Scientist: The surface in question is a patch where a helix lies beside strands and their connecting loops, on an N-acetyltransferase from Oceanospirillales.

The target sequence is: MTSERLEITPLRLADAGDILRLLNDADFLRFIGDRGVRTLEDACDYLRRGPLQSYSRHGIGLWRVGLRQTGAMIGVCGLLCREPLEMPDLGYALLMEFRHQGYAREASQRVLDYARDGLQLPRVLALVDPLNEDSIGLLNRLGFRPLKQLQLEAQGPSLLLLVKRLAPRSGPLRVTPAPSRGGAC

The starting binder, a 70-residue minibinder, is: GDDDDEEERIRKAEALARILARAYRRFKKRHGDDPEKVEEFRQMLYEMFAKDEEYTDEDIARFKAELEAA

The two are predicted to dock like this:
């Protein structure tokens, strides 16, 4: 998948160093959680058990977000399958130096376009800590609306669940042949 | 019937309004030294609720009042 400035590709074990930095970012720890990932070996295990396993099981997961111009990883964005949810949820996280430059919106919109056009999903969910104003603002601009509160784990935080209804699929074939949109597929 | 469907719609709207008001109260307590940031967050929550076409003007007015009271 590609966008104006970004390339969105599967994560690989070679990304373990950047993943280690991302998972230990202060906002990641605060709003997403501490995965206990402290070493490069831990990051490789995270990749194997998380995104790589998700690709094998579901054909989707968190993807690598890189700059097209430099190839540098700036974060992750993708679609997550969680057992209590009936539809995938949008997830993203950027390294601190790449925030507030429109990258999270650009990556998220591209992933949502793929969910609509490539996966033909009727809707996509999102989960956010209610105190994460930046993420709530982004989800609002992406057209998500709040639905309810839930806990994914008995001792976990209470999260806000949001939904975005994807455009009617009156023309998935028309989207595929006519506009040549992503080219990256 | 129709009365039961309308009651259920109102219950869902009120439950969501309480959830968002709780989020606002927690945010306000955490960021109380920055009233501009608190007001921006209130306005964003209001707009997210109000743009949902399932909610009536009465639902929106109740939510607005709940945010102002928080």
């Amino acid at each position: 998948m590609t966008s104006e400035r970004l390339e969105i590709t599967p994560l690989r074990l070679a990304d373990a160093g950047d993943i280690l930095r991302l998972l230990n970012d202060a906002d990641f720890l605060r709003f997403i959680g501490d995965r206990g990932v402290r070493t490069l070996e831990d990051a490789c295990d995270y990749l194997r058990r998380g995104p790589l396993q998700s690709y094998s099981r579901h054909g989707i997961g968190l993807w690598r977000v890189g700059l097209r111009q430099t190839g540098a990883m700036i974060g992750v964005c993708g679609l997550l399958c969680r057992e209590p949810l009936e539809m995938p949820d949008l997830g993203y996280a950027l390294l601190m130096e790449f925030r507030h430059q429109g990258y999270a919106r650009e990556a998220s919109q591209r992933v949502l376009d793929y969910a609509r056009d490539g996966l033909q999903l009727p809707r996509v969910l999102a989960l956010v800590d209610p105190l994460n104003e930046d993420s709530i603002g982004l989800l609002n601009r992406l057209g998500f609306r709040p639905l309810k509160q839930l806990q994914l784990e008995a001792q976990g935080p209470s999260l806000l669940l949001l939904v975005k209804r994807l455009a009617p699929r009156s023309g998935p074939l028309r989207v595929t042949p006519a506009p040549s949109r992503g080219g990256a597929c | 019937g129709d009365d039961d469907d309308e009651e259920e719609r109102i219950r869902k709207a009120e439950a969501l309004a309480r959830i968002l008001a709780r989020a606002y109260r927690r945010f306000k307590k955490r960021h109380g030294d920055d009233p501009e940031k608190v007001e921006e967050f209130r306005q964003m929550l209001y707009e997210m609720f109000a743009k949902d076409e399932e909610y009536t003007d009465e639902d929106i007015a109740r939510f607005k009042a709940e945010l102002e009271a928080a």

What does that surface offer?

Colleague: Nonpolar side chains, including the target's Pro130, Leu131, Ile136, Pro146 and Leu160, mixed with polar ones such as its Arg30, Glu133, Asn140 and Arg145. All structures and effects on binding here are computed predictions, not measurements. The starting binder has no reliable placement on the target.

Scientist: What does Lys37Met do in the binder's second helix?

Colleague: It is predicted to be harmful, so the start remains the running best. A charge gives way to a nonpolar chain, but neither version docks reliably, leaving no contacts to explain the result.

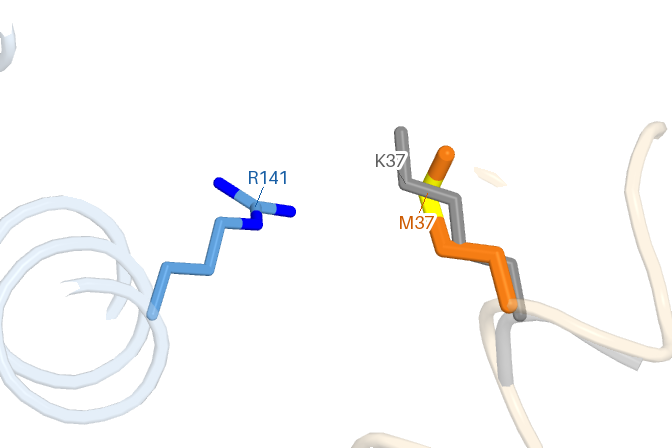
Lys37Met near target Arg141, with the old binder overlaid on the new pose, the old side chain gray, the new one orange and target residues blue. Only one of the repeated predictions is pictured each time, with dashes for its possible hydrogen bonds; the text follows the consensus of the predictions, so the two can differ.

Scientist: What about Ala21Arg and Arg26Lys in the first helix, with Asp52Phe in a loop?

Colleague: That step is inferior by the score and is dropped. It adds positive charge and an aromatic ring, yet the placement stays uncertain, and no single edit can be blamed.

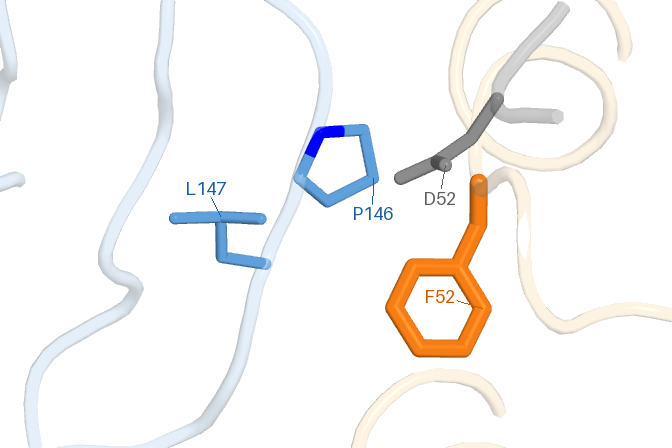
Asp52Phe near target Pro146 and Leu147, with the old binder overlaid on the new pose.

Scientist: And reversing a first-helix charge with Arg22Glu?

Colleague: It is predicted to be harmless, though no gain either, so the start stays. The glutamate finds no lasting partner on the target, which may be why its charge matters little.

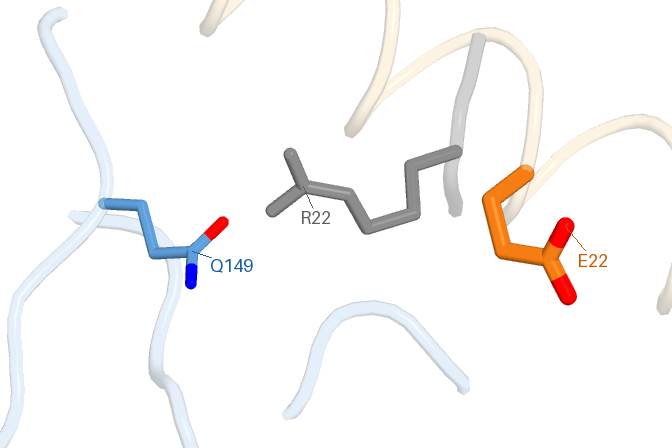
Arg22Glu beside target Gln149.

Scientist: How do Ala23Leu, Arg26Pro and Met48Gln fare?

Colleague: Together they are predicted to be harmful and are discarded. Proline tends to disrupt a helix, and glutamine makes a second-helix position more polar, but without a dependable pose those are only suspicions.

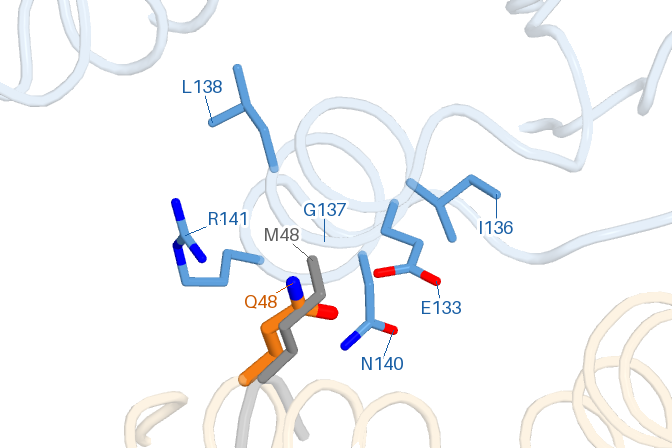
Met48Gln near target Ile136, Asn140 and their neighbors, with the old binder overlaid on the new pose.

Scientist: Suppose we pair Arg26Tyr with Phe41Asn?

Colleague: The pair is inferior by the score, and the start stands. The first helix gains an aromatic ring while the second loses one. The binder still doesn't settle, so contacts offer no explanation.

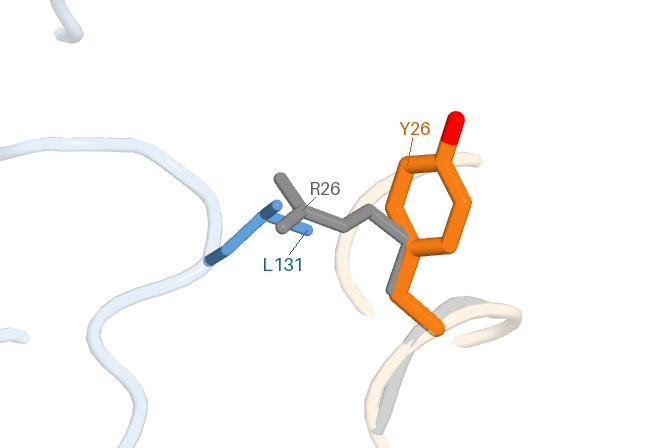
Arg26Tyr near target Leu131, with the old binder overlaid on the new pose.

Scientist: What comes of Leu16Ile with Asp52Asn?

Colleague: This step is predicted to be helpful and becomes the running best. The binder now takes a defined position. Its Ile16, in the first helix, rests against target Pro146 and Lys148, while its Asn52 hydrogen-bonds to the backbone of that proline. An amide can donate a hydrogen bond where aspartate ordinarily cannot, which may help, though the edits aren't separated.

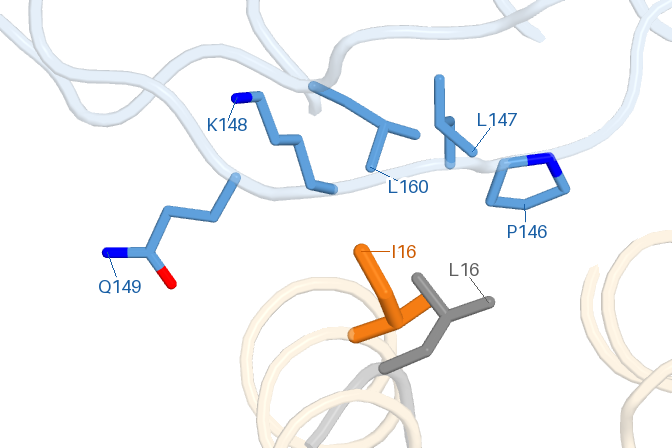
Leu16Ile beside target Pro146, Leu147, Lys148, Gln149 and Leu160.

Scientist: On that background, what does Arg26His do?

Colleague: It is far superior by the score, and we carry it forward. Histidine lies against target Leu131, as arginine did, and the differences appear elsewhere. Binder Ile19 reaches target Leu160, and binder His31 hydrogen-bonds to target Glu133. A close approach between the two chains' Arg30 residues disappears, as does the backbone bond from binder Asn52. Perhaps a compact, mostly neutral ring lets the helix sit better near the target's arginine. The earlier substitutions here came with other edits, so they don't test that idea.

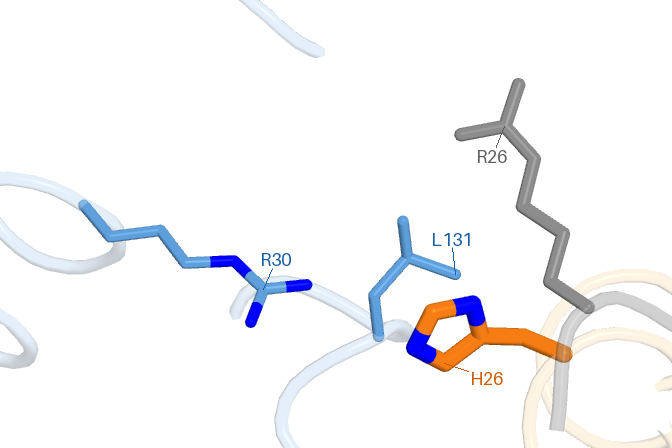
Arg26His with target Arg30 and Leu131.

Scientist: How about Ile16Asp and Leu20Tyr?

Colleague: They are predicted to be very harmful and are rejected. Binder Ile16 had leaned on target Pro146 and Lys148, with binder Leu20 grazing target Pro146 and Leu160. Now the docking is uncertain. A charge and a hydroxyl may suit that largely nonpolar strand surface poorly, though either edit could be responsible.

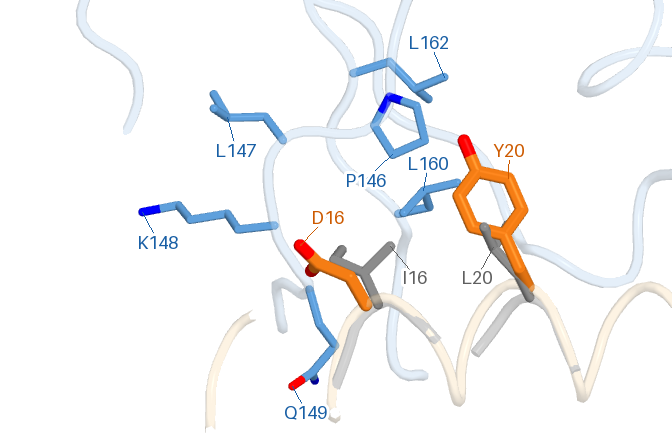
Ile16Asp and Leu20Tyr near target Pro146, Lys148 and Leu160, with the variant overlaid on the earlier pose.

Scientist: And Met48Lys by itself?

Colleague: By the score it is far inferior, so methionine stays. It had nestled against target Ile136, Asn140 and Pro146, and with lysine the binder loses its defined position. The two are similarly long and flexible, so the likely problem is putting a charge into a mostly nonpolar contact.

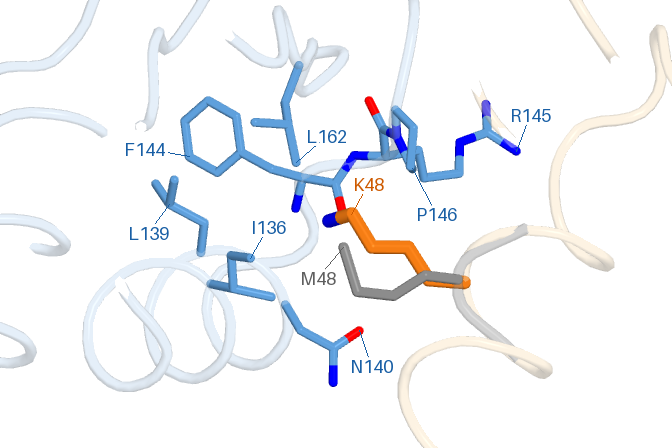
Met48Lys near target Ile136, Asn140 and Pro146, with the variant overlaid on the earlier pose.

Scientist: What happens with Ala23Phe and Arg30His, both in the first helix?

Colleague: The combination is predicted to be strongly harmful and isn't kept. Alanine touched target Pro130; phenylalanine also reaches target Gln149, Leu159 and Leu160. The pose shifts, and binder Ile19 leaves target Pro130 and Leu160 for target Lys148 and Gln149. Meanwhile, binder position 30 trades its salt bridge to target Glu133 for contact with target Leu131. Crowding, the lost charge pair or both could outweigh the added contacts.

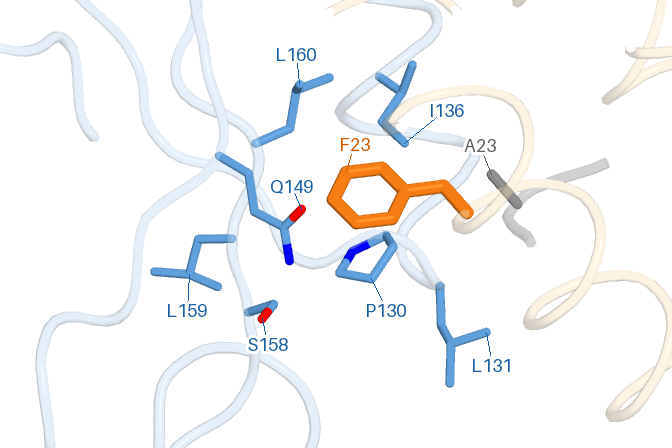
Ala23Phe among target Pro130, Leu131, Gln149, Leu159 and Leu160.

Scientist: What if Ile16Leu restores the original residue?

Colleague: That is superior by the score, giving a new running best. Leucine keeps the contact with target Pro146 and exchanges target Lys148 for Leu147. Binder Ile19 gains target Gln149, binder Leu20 settles against target Leu160, and binder Lys51 hydrogen-bonds to target Asn140. Leucine generally suits helices better and may fit this surface more easily. The result also suggests that Asp52Asn drove the earlier paired gain.

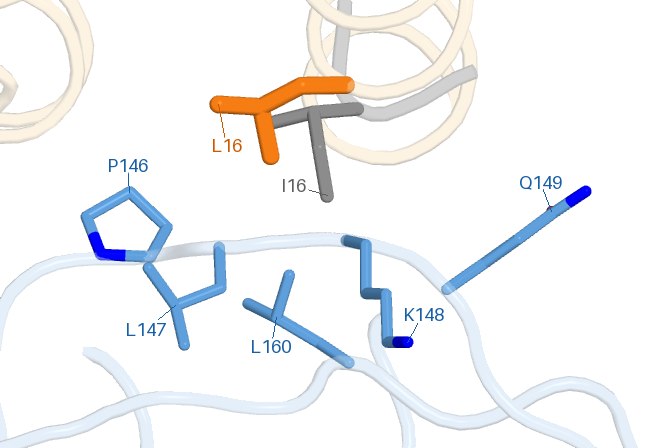
Ile16Leu beside target Pro146, Leu147, Lys148, Gln149 and Leu160.

Scientist: How does Ala23Glu do?

Colleague: The predicted effect is very harmful, and alanine is retained. Its contact with target Pro130 gives way to an uncertain placement of the whole binder. Glutamate is larger and charged, while the leucine and phenylalanine tried in combinations are also larger, so I infer that space here is tight.

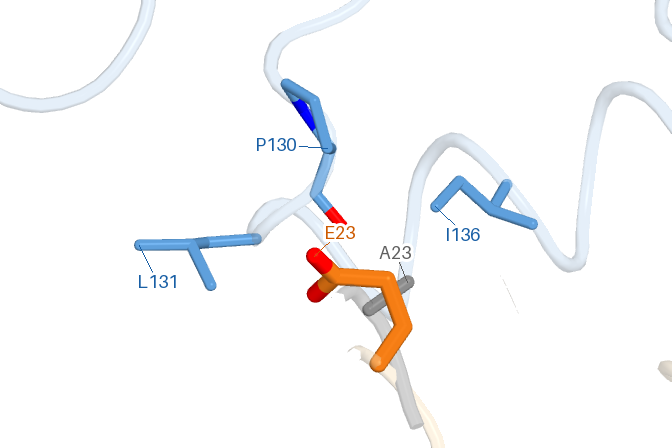
Ala23Glu near target Pro130, Leu131 and Ile136.

Scientist: And Arg30Lys on the binder?

Colleague: It is predicted to be harmless, with no real gain, so the running best keeps arginine. Lysine preserves the salt bridge to target Glu133, although binder His31 no longer rests against that glutamate. Either positive side chain seems able to do the job.

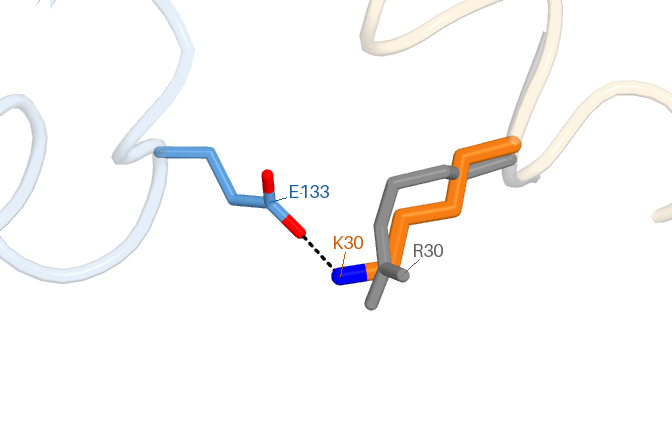
Arg30Lys with target Glu133.

Scientist: What of Leu20Phe, Phe27His and His31Arg, all along the first helix?

Colleague: The trio is inferior by the score and is set aside. Binder Phe20 adds target Pro146 to the existing contact with target Leu160. Binder His27 lies against target Glu133, as phenylalanine did, and adds a hydrogen bond. Binder Arg31, however, has no stable partner, whereas histidine both touched and hydrogen-bonded to that glutamate. That loss may be the cost, but it isn't isolated.

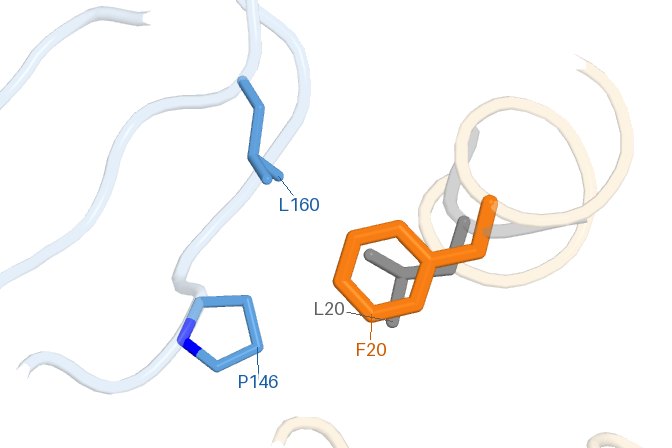
Leu20Phe with target Pro146 and Leu160.

Scientist: Take Leu20Glu, with Leu45Asn and Glu47Arg in the second helix?

Colleague: This step is predicted to be severely harmful, and the running best is unchanged. No reliable pose remains. Binder Leu20 had met target Leu160, so a charge there is a plausible culprit. Binder Glu47 only brushed target Asn140, and binder Leu45 had no steady target partner, though losing it could weaken the binder's own fold.

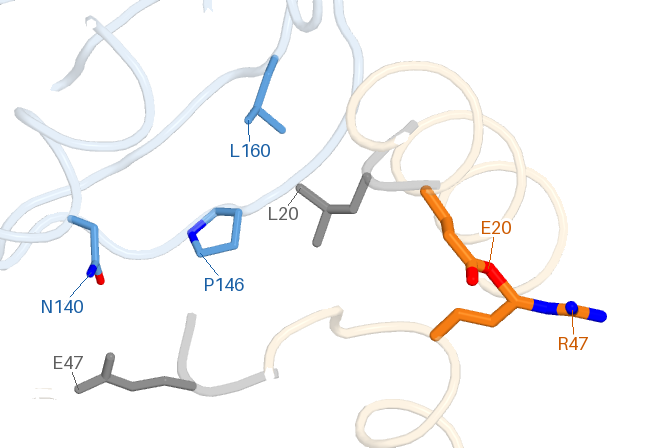
Glu47Arg and Leu20Glu near target Asn140, Pro146 and Leu160, with the variant overlaid on the earlier pose.

Scientist: How about Leu20Phe with Glu47Ile and Lys51Arg?

Colleague: These are predicted to be helpful, and all three enter the running best. Binder Phe20 again spans target Pro146 and Leu160, while binder Ile47 only skims target Asn140, as glutamate did. Binder Arg51, in the second helix, keeps lysine's hydrogen bonds to target Asn140 and to the backbone of target Asn140 and Phe144. It still lies against target Arg145, and now also against target Asn140 and Gly143.

Elsewhere, binder Met44 gains target Ile136 and binder Asn52 gains target Arg145, while binder Met48 lets go of target Pro146. The broader phenylalanine and arginine may cover the surface better, but the credit belongs to the set.

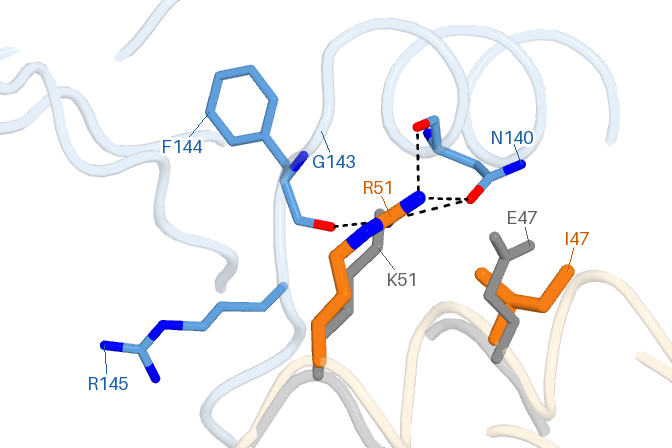
Lys51Arg and Glu47Ile with target Asn140, Gly143, Phe144 and Arg145.

Scientist: What does Met48Val do?

Colleague: Valine is far inferior by the score and is not adopted. Methionine's contacts with target Ile136 and Asn140 give way to uncertain docking. Being nonpolar is apparently not enough: valine is shorter and less comfortable in a helix. Taken with the lysine result, this suggests the position needs both reach and nonpolar character.

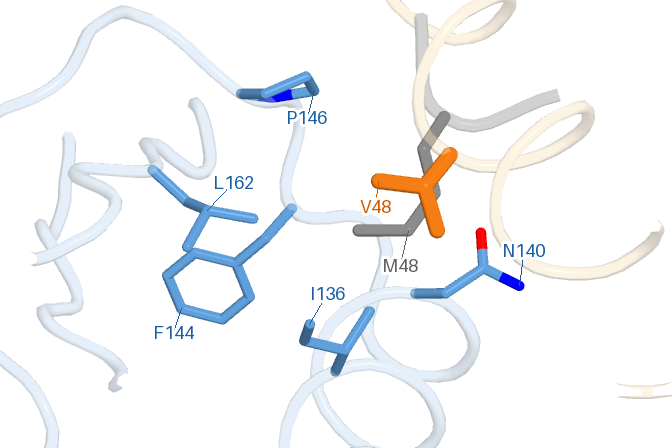
Met48Val near target Ile136, Asn140, Phe144, Pro146 and Leu162.

Scientist: And Arg22Tyr, Phe27Leu and Met48Asp?

Colleague: They are predicted to be highly harmful and are dropped. Binder Arg22 had just grazed target Pro130 and Leu131, binder Phe27 lay against target Glu133, and binder Met48 met target Ile136 and Asn140. The variant has no trustworthy placement. Short, charged aspartate is the natural suspect, given the other results at 48, but the remaining edits may contribute.

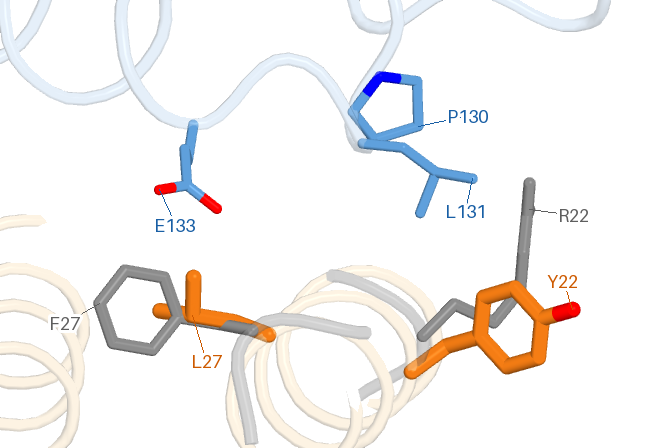
Arg22Tyr and Phe27Leu near target Pro130, Leu131 and Glu133, with the variant overlaid on the earlier pose.

Scientist: Which design comes out best overall?

Colleague: The one carrying Leu20Phe, Arg26His, Glu47Ile, Lys51Arg and Asp52Asn. It is far superior to the start by the score, and its interface is confidently predicted.

Its sequence is: GDDDDEEERIRKAEALARIFARAYRHFKKRHGDDPEKVEEFRQMLYIMFARNEEYTDEDIARFKAELEAA

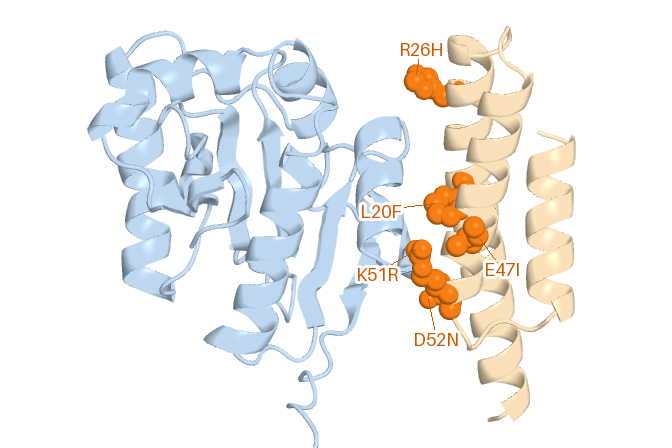
The whole final complex, with the target pale blue, the binder pale orange and side chains that differ from the start as orange spheres.

Scientist: So what does this target want from a binder?

Colleague: The predictions favor nonpolar side chains along the first helix, with binder Leu16, Ile19 and Phe20 covering the strands around target Pro146 and Leu160, and a small Ala23 against target Pro130. They favor histidine at binder position 26, which lies on target Leu131 and, in the final model, hydrogen-bonds to target Arg30.

Target Glu133 is surrounded by binder Phe27, Phe41, a hydrogen-bonding His31 and a positive residue at 30. Arginine or lysine serves there, although the final arginine again sits near the target's own Arg30.

On the second helix, the predictions favor long nonpolar side chains, binder Met44 and Met48, over target Ile136 and Asn140. Beyond them, binder Arg51 and Asn52 donate hydrogen bonds to the target backbone at Asn140, Phe144 and Pro146.

They disfavor a charged or short residue at binder position 48 and glutamate at 23. Less certainly, since those edits came in groups, they argue against bulk at 23, negative charge at 16 or 20, and giving up the bonds to target Glu133 from binder positions 30 and 31.